Antibody Variants Against a Flavobacterium Toxin

A helical tyrosine, flanked by acidic and nonpolar side chains, marked the site on a Flavobacterium toxin against which an antibody Fv was modelled. All structures and outcomes were computed rather than measured, each effect resting on a score given to the predicted interface.

Target: MKYRITEAAYNDLSDIYLYTFQNWSENQASKYFESIIEEIQLFSENPEKAKPMPKVGADFFYFRALSHYVFFKKNRETIEVVRILHKMMDFSQHLE

Starting design: VH: QVQLQESGPGLVKPSETLSLTCTVSGFISSKNFWHWVRQAPGKGLEWLGVIQNEENTKYNTPFTSRLTISVDTSKNQFSLKLSSVTAADTAVYYCARARIFGIDHWGQGTLVTVSS VL: EIVLTQSPDFQSVTPKEKVTITCRASQSLGRFLHWYQQKPDQSPKLLIKHATQLVSGIPSRFSGSGSGTDFTLTINSLEAEDAATYYCQQGRGGPSTFGQGTKLEIK

Co-folded model of the target and the binder:
Amino acid sequence: MKYRITEAAYNDLSDIYLYTFQNWSENQASKYFESIIEEIQLFSENPEKAKPMPKVGADFFYFRALSHYVFFKKNRETIEVVRILHKMMDFSQHLE
Amino acid sequence: QVQLQESGPGLVKPSETLSLTCTVSGFISSKNFWHWVRQAPGKGLEWLGVIQNEENTKYNTPFTSRLTISVDTSKNQFSLKLSSVTAADTAVYYCARARIFGIDHWGQGTLVTVSS
Amino acid sequence: EIVLTQSPDFQSVTPKEKVTITCRASQSLGRFLHWYQQKPDQSPKLLIKHATQLVSGIPSRFSGSGSGTDFTLTINSLEAEDAATYYCQQGRGGPSTFGQGTKLEIK
Repeated sequence: MKYRITEAAYNDLSDIYLYTFQNWSENQASKYFESIIEEIQLFSENPEKAKPMPKVGADFFYFRALSHYVFFKKNRETIEVVRILHKMMDFSQHLE
Repeated sequence: QVQLQESGPGLVKPSETLSLTCTVSGFISSKNFWHWVRQAPGKGLEWLGVIQNEENTKYNTPFTSRLTISVDTSKNQFSLKLSSVTAADTAVYYCARARIFGIDHWGQGTLVTVSS
Repeated sequence: EIVLTQSPDFQSVTPKEKVTITCRASQSLGRFLHWYQQKPDQSPKLLIKHATQLVSGIPSRFSGSGSGTDFTLTINSLEAEDAATYYCQQGRGGPSTFGQGTKLEIK
């Protein structure tokens, strides 16, 4: 199964990368980013292992990657990552 | 949508300084990386350098002694200065924008010829 | 310094054929490898970002694969409009390098 990253999730990833780059290093930013991508790849293979979000919709799921939660919609052949939010954020304001 | 446009002289004499400006139709943000890339006639793409802000600017190694990239956020512009030019610096020069997944917006390019 | 080596440098192809272009990196890039198309007298155009992610608006006959040091751009069923030069590029928004390019021509 493949994954796709929405524009909103791409913006989330860019902000995470930039923050890590500015506060640590390019190498740390790359490692953190790749760790998130590795988790996205793993859950694309087994999306049923992610936690469901029935209040959002039957096809919506989430999982934790490092200090962030990854939110995705499952389609027939892909998972579509819709947001990547810090674990302390109020998700109701950012998920629509 | 972000649009970029290069401007500057099309002809520069050897040993002088090549100076180009890129005008950005949107806002210049430190959340983006602003690149200069050139292409000599019939050749491939050559990355010159990138600026995020005045404290985070990187240059391709062969150009570190000759190249300066700067940004003016109040004018929504970033600039390239390449000193001591020779005929080998004749190329189409592109300004461009990237986030983390490659360079997704490119100017039209401007040909700069170095000739007597 | 990261060097990207593309193969082949040039290929003459027939419409409808499957075309494969490779890019090899001197160091591991993870998935931070991107593909561009440049038609004559035009600016480069991003096709594939982060090794495998097709850019919105790019035809689905284009696909990317690979990670680490070995990457592939594939055109399934080449169209005449795909005659262009293709570049791979490594980068995470900051410092970057390009491969030397692969020129595709239509027979």

Numbering is sequential along each chain. The prefixes H: and L: mark the antibody's heavy and light chains, and residues without a prefix belong to the target.

At the start, H:R99, H:I100 and H:F101 of CDR-H3 together covered Y10, N11, S14, Y17 and F33. The other heavy-chain loops reached D15, L18 and F21, while the light chain met Y3, Y17 and the stretch from E26 to E38. Each trial was made from, and compared with, the best design so far, called the parent.

Trial 1. H:Q52F/H:I100P ranked far worse than the start. H:Q52 had only grazed L18, F21 and Q22, whereas H:I100 had rested against S14, Y17 and F33. The variant could not be placed reliably. Proline may have distorted CDR-H3, or phenylalanine crowded CDR-H2, but their effects were not separated.

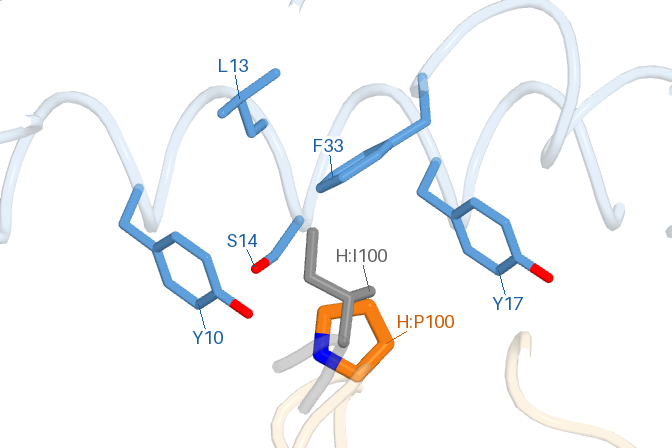
H:I100P is shown near Y10, L13, S14, Y17 and F33, with the old side chain gray, the new one orange and target residues blue. Here and below, any dashes link polar atoms that lie close in one sampled model; only those that persist from model to model count as bonds in the text.

Trial 2. H:K31P, in CDR-H1, was predicted to diminish binding greatly. The lysine had formed a salt bridge with D15 and lain against L18. No dependable complex emerged with proline, which removed the charge and may also have strained the loop.

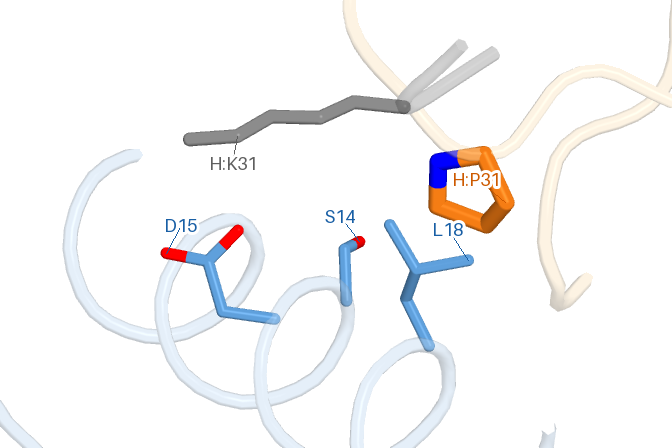
H:K31P is shown beside S14, D15 and L18.

Trial 3. L:G91S, in CDR-L3, was superior by the score and became the parent. Neither residue made steady contact with the target. Elsewhere, H:K58 gained a salt bridge to E26, while L:R92 lost its contact with Y17 and its hydrogen bond to S30. Serine perhaps acted indirectly, by restricting the loop's flexibility.

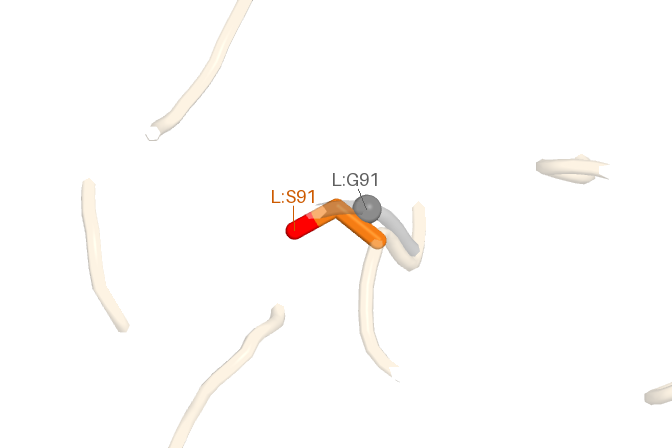
L:G91S is shown with no target residue near enough to draw.

Trial 4. With H:K58N, in CDR-H2, the design ranked far worse. The change removed the lysine newly paired with E26 and left the binding arrangement uncertain. Asparagine, shorter and neutral, probably could not replace that salt bridge.

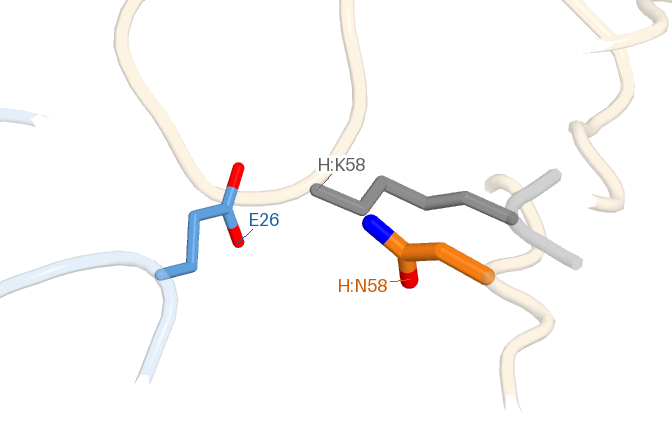
H:K58N is shown with E26.

Trial 5. L:R31Y, in CDR-L1, was expected to help and was carried forward. The arginine had touched I37 and formed a salt bridge with E38. Tyrosine kept only the I37 contact, and L:Q53 gained a hydrogen bond to the backbone of Y3. The charge thus seemed dispensable, and a ring may have suited the nonpolar I37.

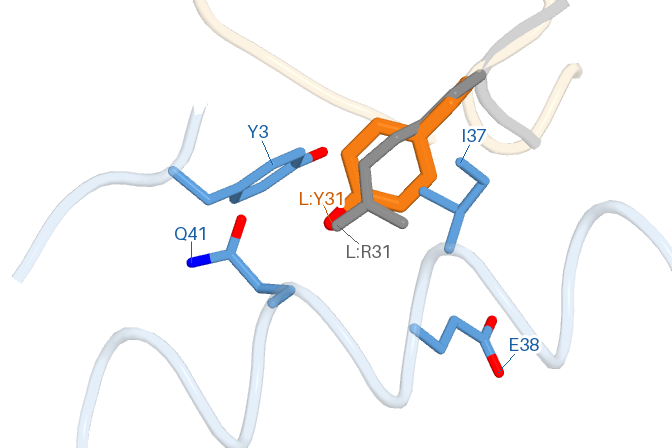
L:R31Y is shown among Y3, I37, E38 and Q41.

Trial 6. L:F32W/L:K49L was far inferior by the score. In CDR-L1, tryptophan retained the phenylalanine's contacts with S30 and F33, reached Y17, and hydrogen-bonded to E34. The framework leucine touched Y10, as the lysine had. H:I100 traded L18 for Y10, L13 and F33, while H:N56 lost its packing against F21 and L:H50 its packing against Y10. These mixed shifts did not clearly explain so large a decline.

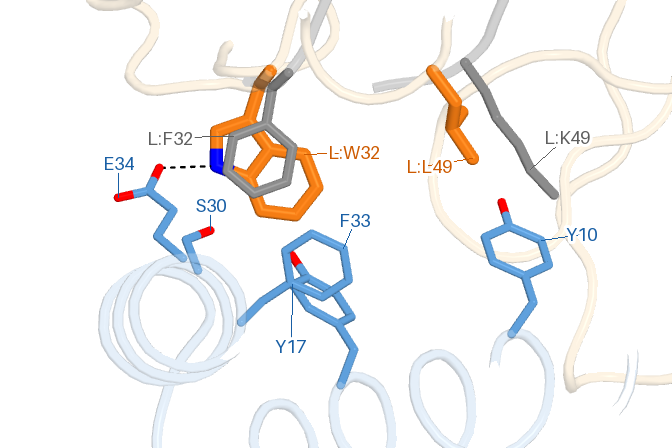
L:F32W/L:K49L is shown with Y10, Y17, S30, F33 and E34.

Trial 7. H:F33I/H:R99V was expected to hurt severely. H:F33 of CDR-H1 had leaned on L18, and H:R99 had paired with E7, lain against Y10 and hydrogen-bonded to N11. The variant gave no trustworthy pose. Valine could supply neither polar interaction, although losing the aromatic ring may also have mattered.

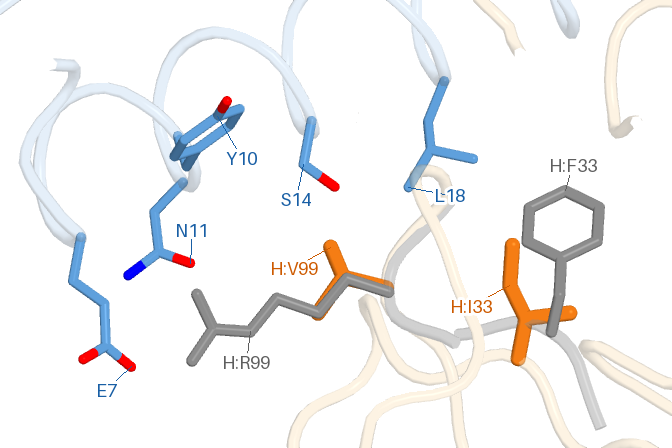
H:F33I/H:R99V is shown with E7, Y10, N11, S14 and L18.

Trial 8. L:Q53T, in CDR-L2, ranked far worse than the parent. Glutamine had rested on Y3 and hydrogen-bonded to the strand backbone at Y3 and I5. The variant adopted a different pose, with threonine against F21. The shorter side chain probably could not reach the strand to hold the original orientation.

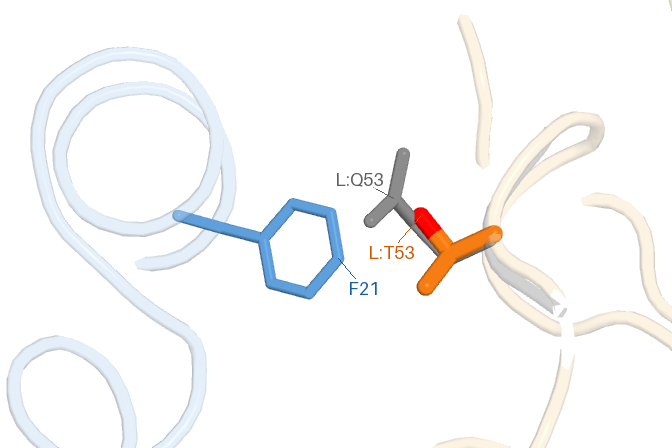
L:Q53T is shown near F21, with the old binder laid onto the new pose.

Trial 9. H:I100D/L:K49R was predicted to diminish binding sharply. Isoleucine had fitted against S14, Y17 and L18; aspartate instead touched Y10 and hydrogen-bonded to S14. L:R49 preserved the lysine's contact with Y10, but L:Q53 lost its bond to the Y3 backbone. Burying a carboxylate on a largely nonpolar surface was a plausible cost, though neither change was tested alone.

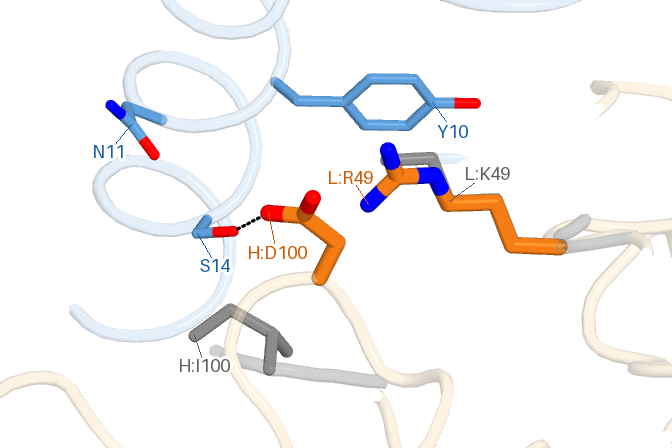
H:I100D/L:K49R is shown near Y10, N11 and S14, with the old binder laid onto the new pose.

Trial 10. L:H50W/L:R92Q was inferior by the score. In CDR-L2, tryptophan kept the histidine's packing against Y10 and F33 and added I5, but lost the hydrogen bond to Y10. In CDR-L3, glutamine merely brushed E34, with which the parent's arginine had formed a salt bridge. Either polar loss could have outweighed the extra packing.

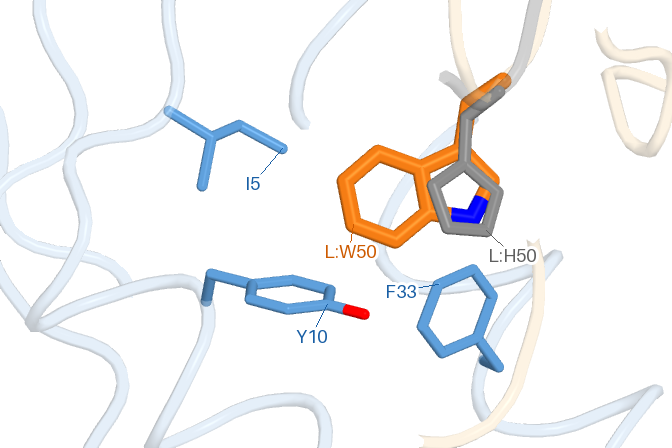
L:H50W is shown against I5, Y10 and F33.

Trial 11. The pair H:R99Q/L:Y31W ranked much worse. Glutamine gave up the arginine's contacts with E7, Y10 and N11 and scarcely reached S14. Tryptophan lay against E34 instead of I37, and L:Q53 lost its hold on Y3. New contacts elsewhere, including a hydrogen bond from L:R92 to N27, apparently did not compensate.

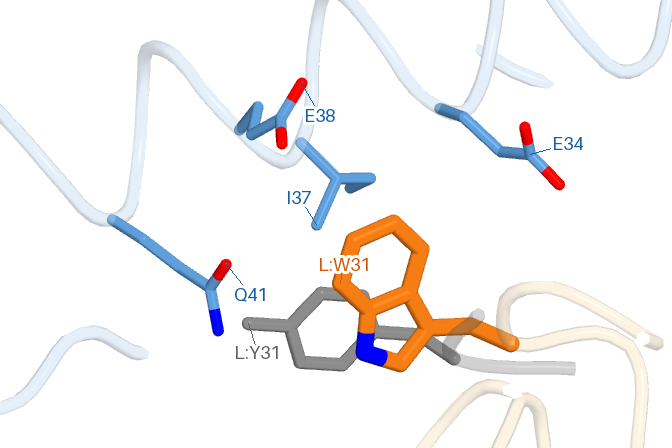
L:Y31W is shown with E34, I37, E38 and Q41.

Trial 12. H:N53S/L:L29V was predicted to boost binding, and both changes entered the parent. These positions, in CDR-H2 and CDR-L1, made no persistent target contact before or after, so the contacts offered no explanation. The smaller side chains may have altered how the loops settled.

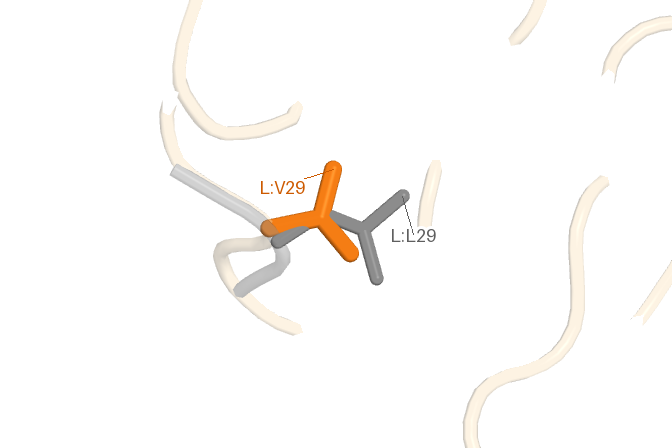
L:L29V is shown with no target residue within drawing distance.

Trial 13. H:R99H proved inferior by the score. In this parent, the arginine touched S14 and formed its salt bridge with D15 rather than E7. Histidine touched only N11. This isolated change suggested that the position benefited from a long, positively charged side chain able to reach either acid.

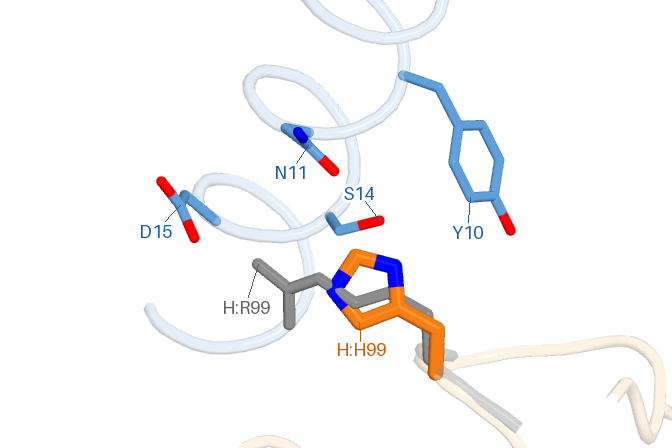
H:R99H is shown beside Y10, N11, S14 and D15.

Trial 14. H:R99L/L:Y31A was expected to hurt greatly. Leucine removed the charge that had paired with D15, and alanine removed the ring that had met I37. The resulting complex was too uncertain to interpret. The outcome fitted the other H:R99 replacements, but alanine may have contributed.

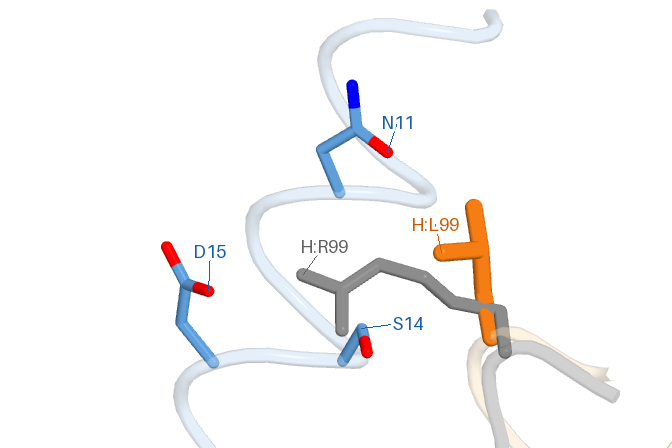
H:R99L is shown with N11, S14 and D15.

Trial 15. H:F101G/L:Y31H ranked better, and both changes were kept. H:F101 had nestled against Y17 and F33 and made a backbone hydrogen bond to Y10; glycine made no lasting contact. Histidine retained I37 and added packing and hydrogen bonds to E34, which L:F32 and L:R92 released. Meanwhile H:K31 regained its salt bridge to D15, H:F33 reached Y17, and H:Q52 met L18. Glycine may have let the heavy chain settle closer, or histidine may have secured E34; neither could be credited alone.

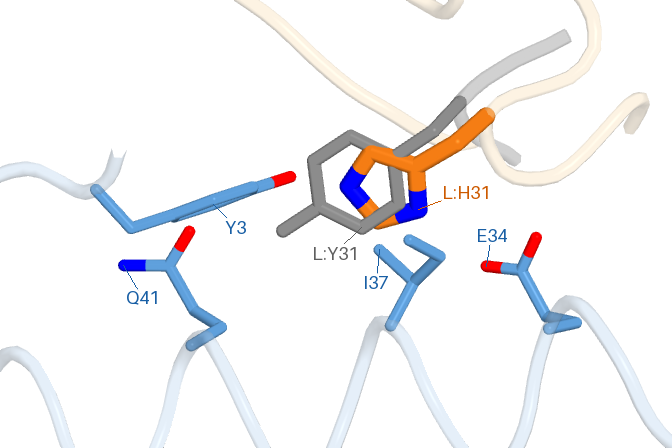
L:Y31H is shown among Y3, E34, I37 and Q41.

The design from trial 15 was the best overall and ranked far better than the start, from which it differed by H:N53S/H:F101G/L:L29V/L:R31H/L:G91S. Its interface was predicted with confidence.

Final design: VH: QVQLQESGPGLVKPSETLSLTCTVSGFISSKNFWHWVRQAPGKGLEWLGVIQSEENTKYNTPFTSRLTISVDTSKNQFSLKLSSVTAADTAVYYCARARIGGIDHWGQGTLVTVSS VL: EIVLTQSPDFQSVTPKEKVTITCRASQSVGHFLHWYQQKPDQSPKLLIKHATQLVSGIPSRFSGSGSGTDFTLTINSLEAEDAATYYCQQSRGGPSTFGQGTKLEIK

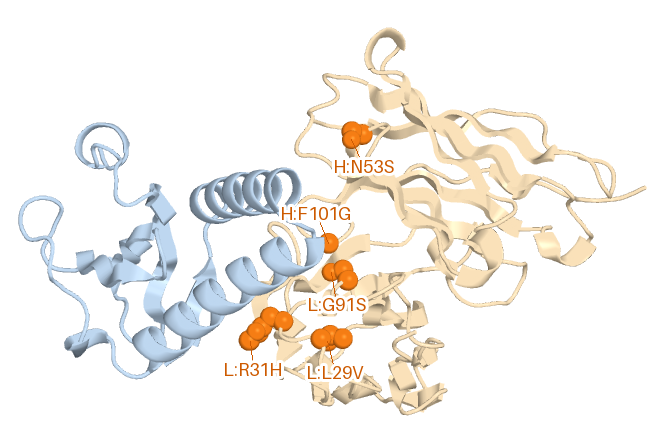
The final complex is shown with the target pale blue, the binder pale orange and the side chains that differ from the start as orange spheres.

Against this target, the predictions favored a nonpolar center bordered by positive charges. H:I100 covered Y10, L13, S14, Y17 and F33, with the aromatic H:F33 and L:F32 alongside, although these three were changed only in paired trials. Single changes supported long basic side chains at H:K31 for D15, H:K58 for E26, and H:R99 for E7 or D15. They also supported glutamine at L:Q53, reaching the backbone of Y3 and I5. In the best design, histidines combined packing with hydrogen bonding, L:H50 at Y10 and L:H31 at E34.

The predictions disfavored removing those heavy-chain charges, shortening L:Q53, and placing proline at H:K31. Pairs containing proline or aspartate at H:I100, or tryptophan at light-chain positions 31, 32 or 50, also ranked worse. More bulk was no guarantee of better predicted binding: the favored design had glycine at heavy-chain position 101 and kept its polar side chains within reach of their partners.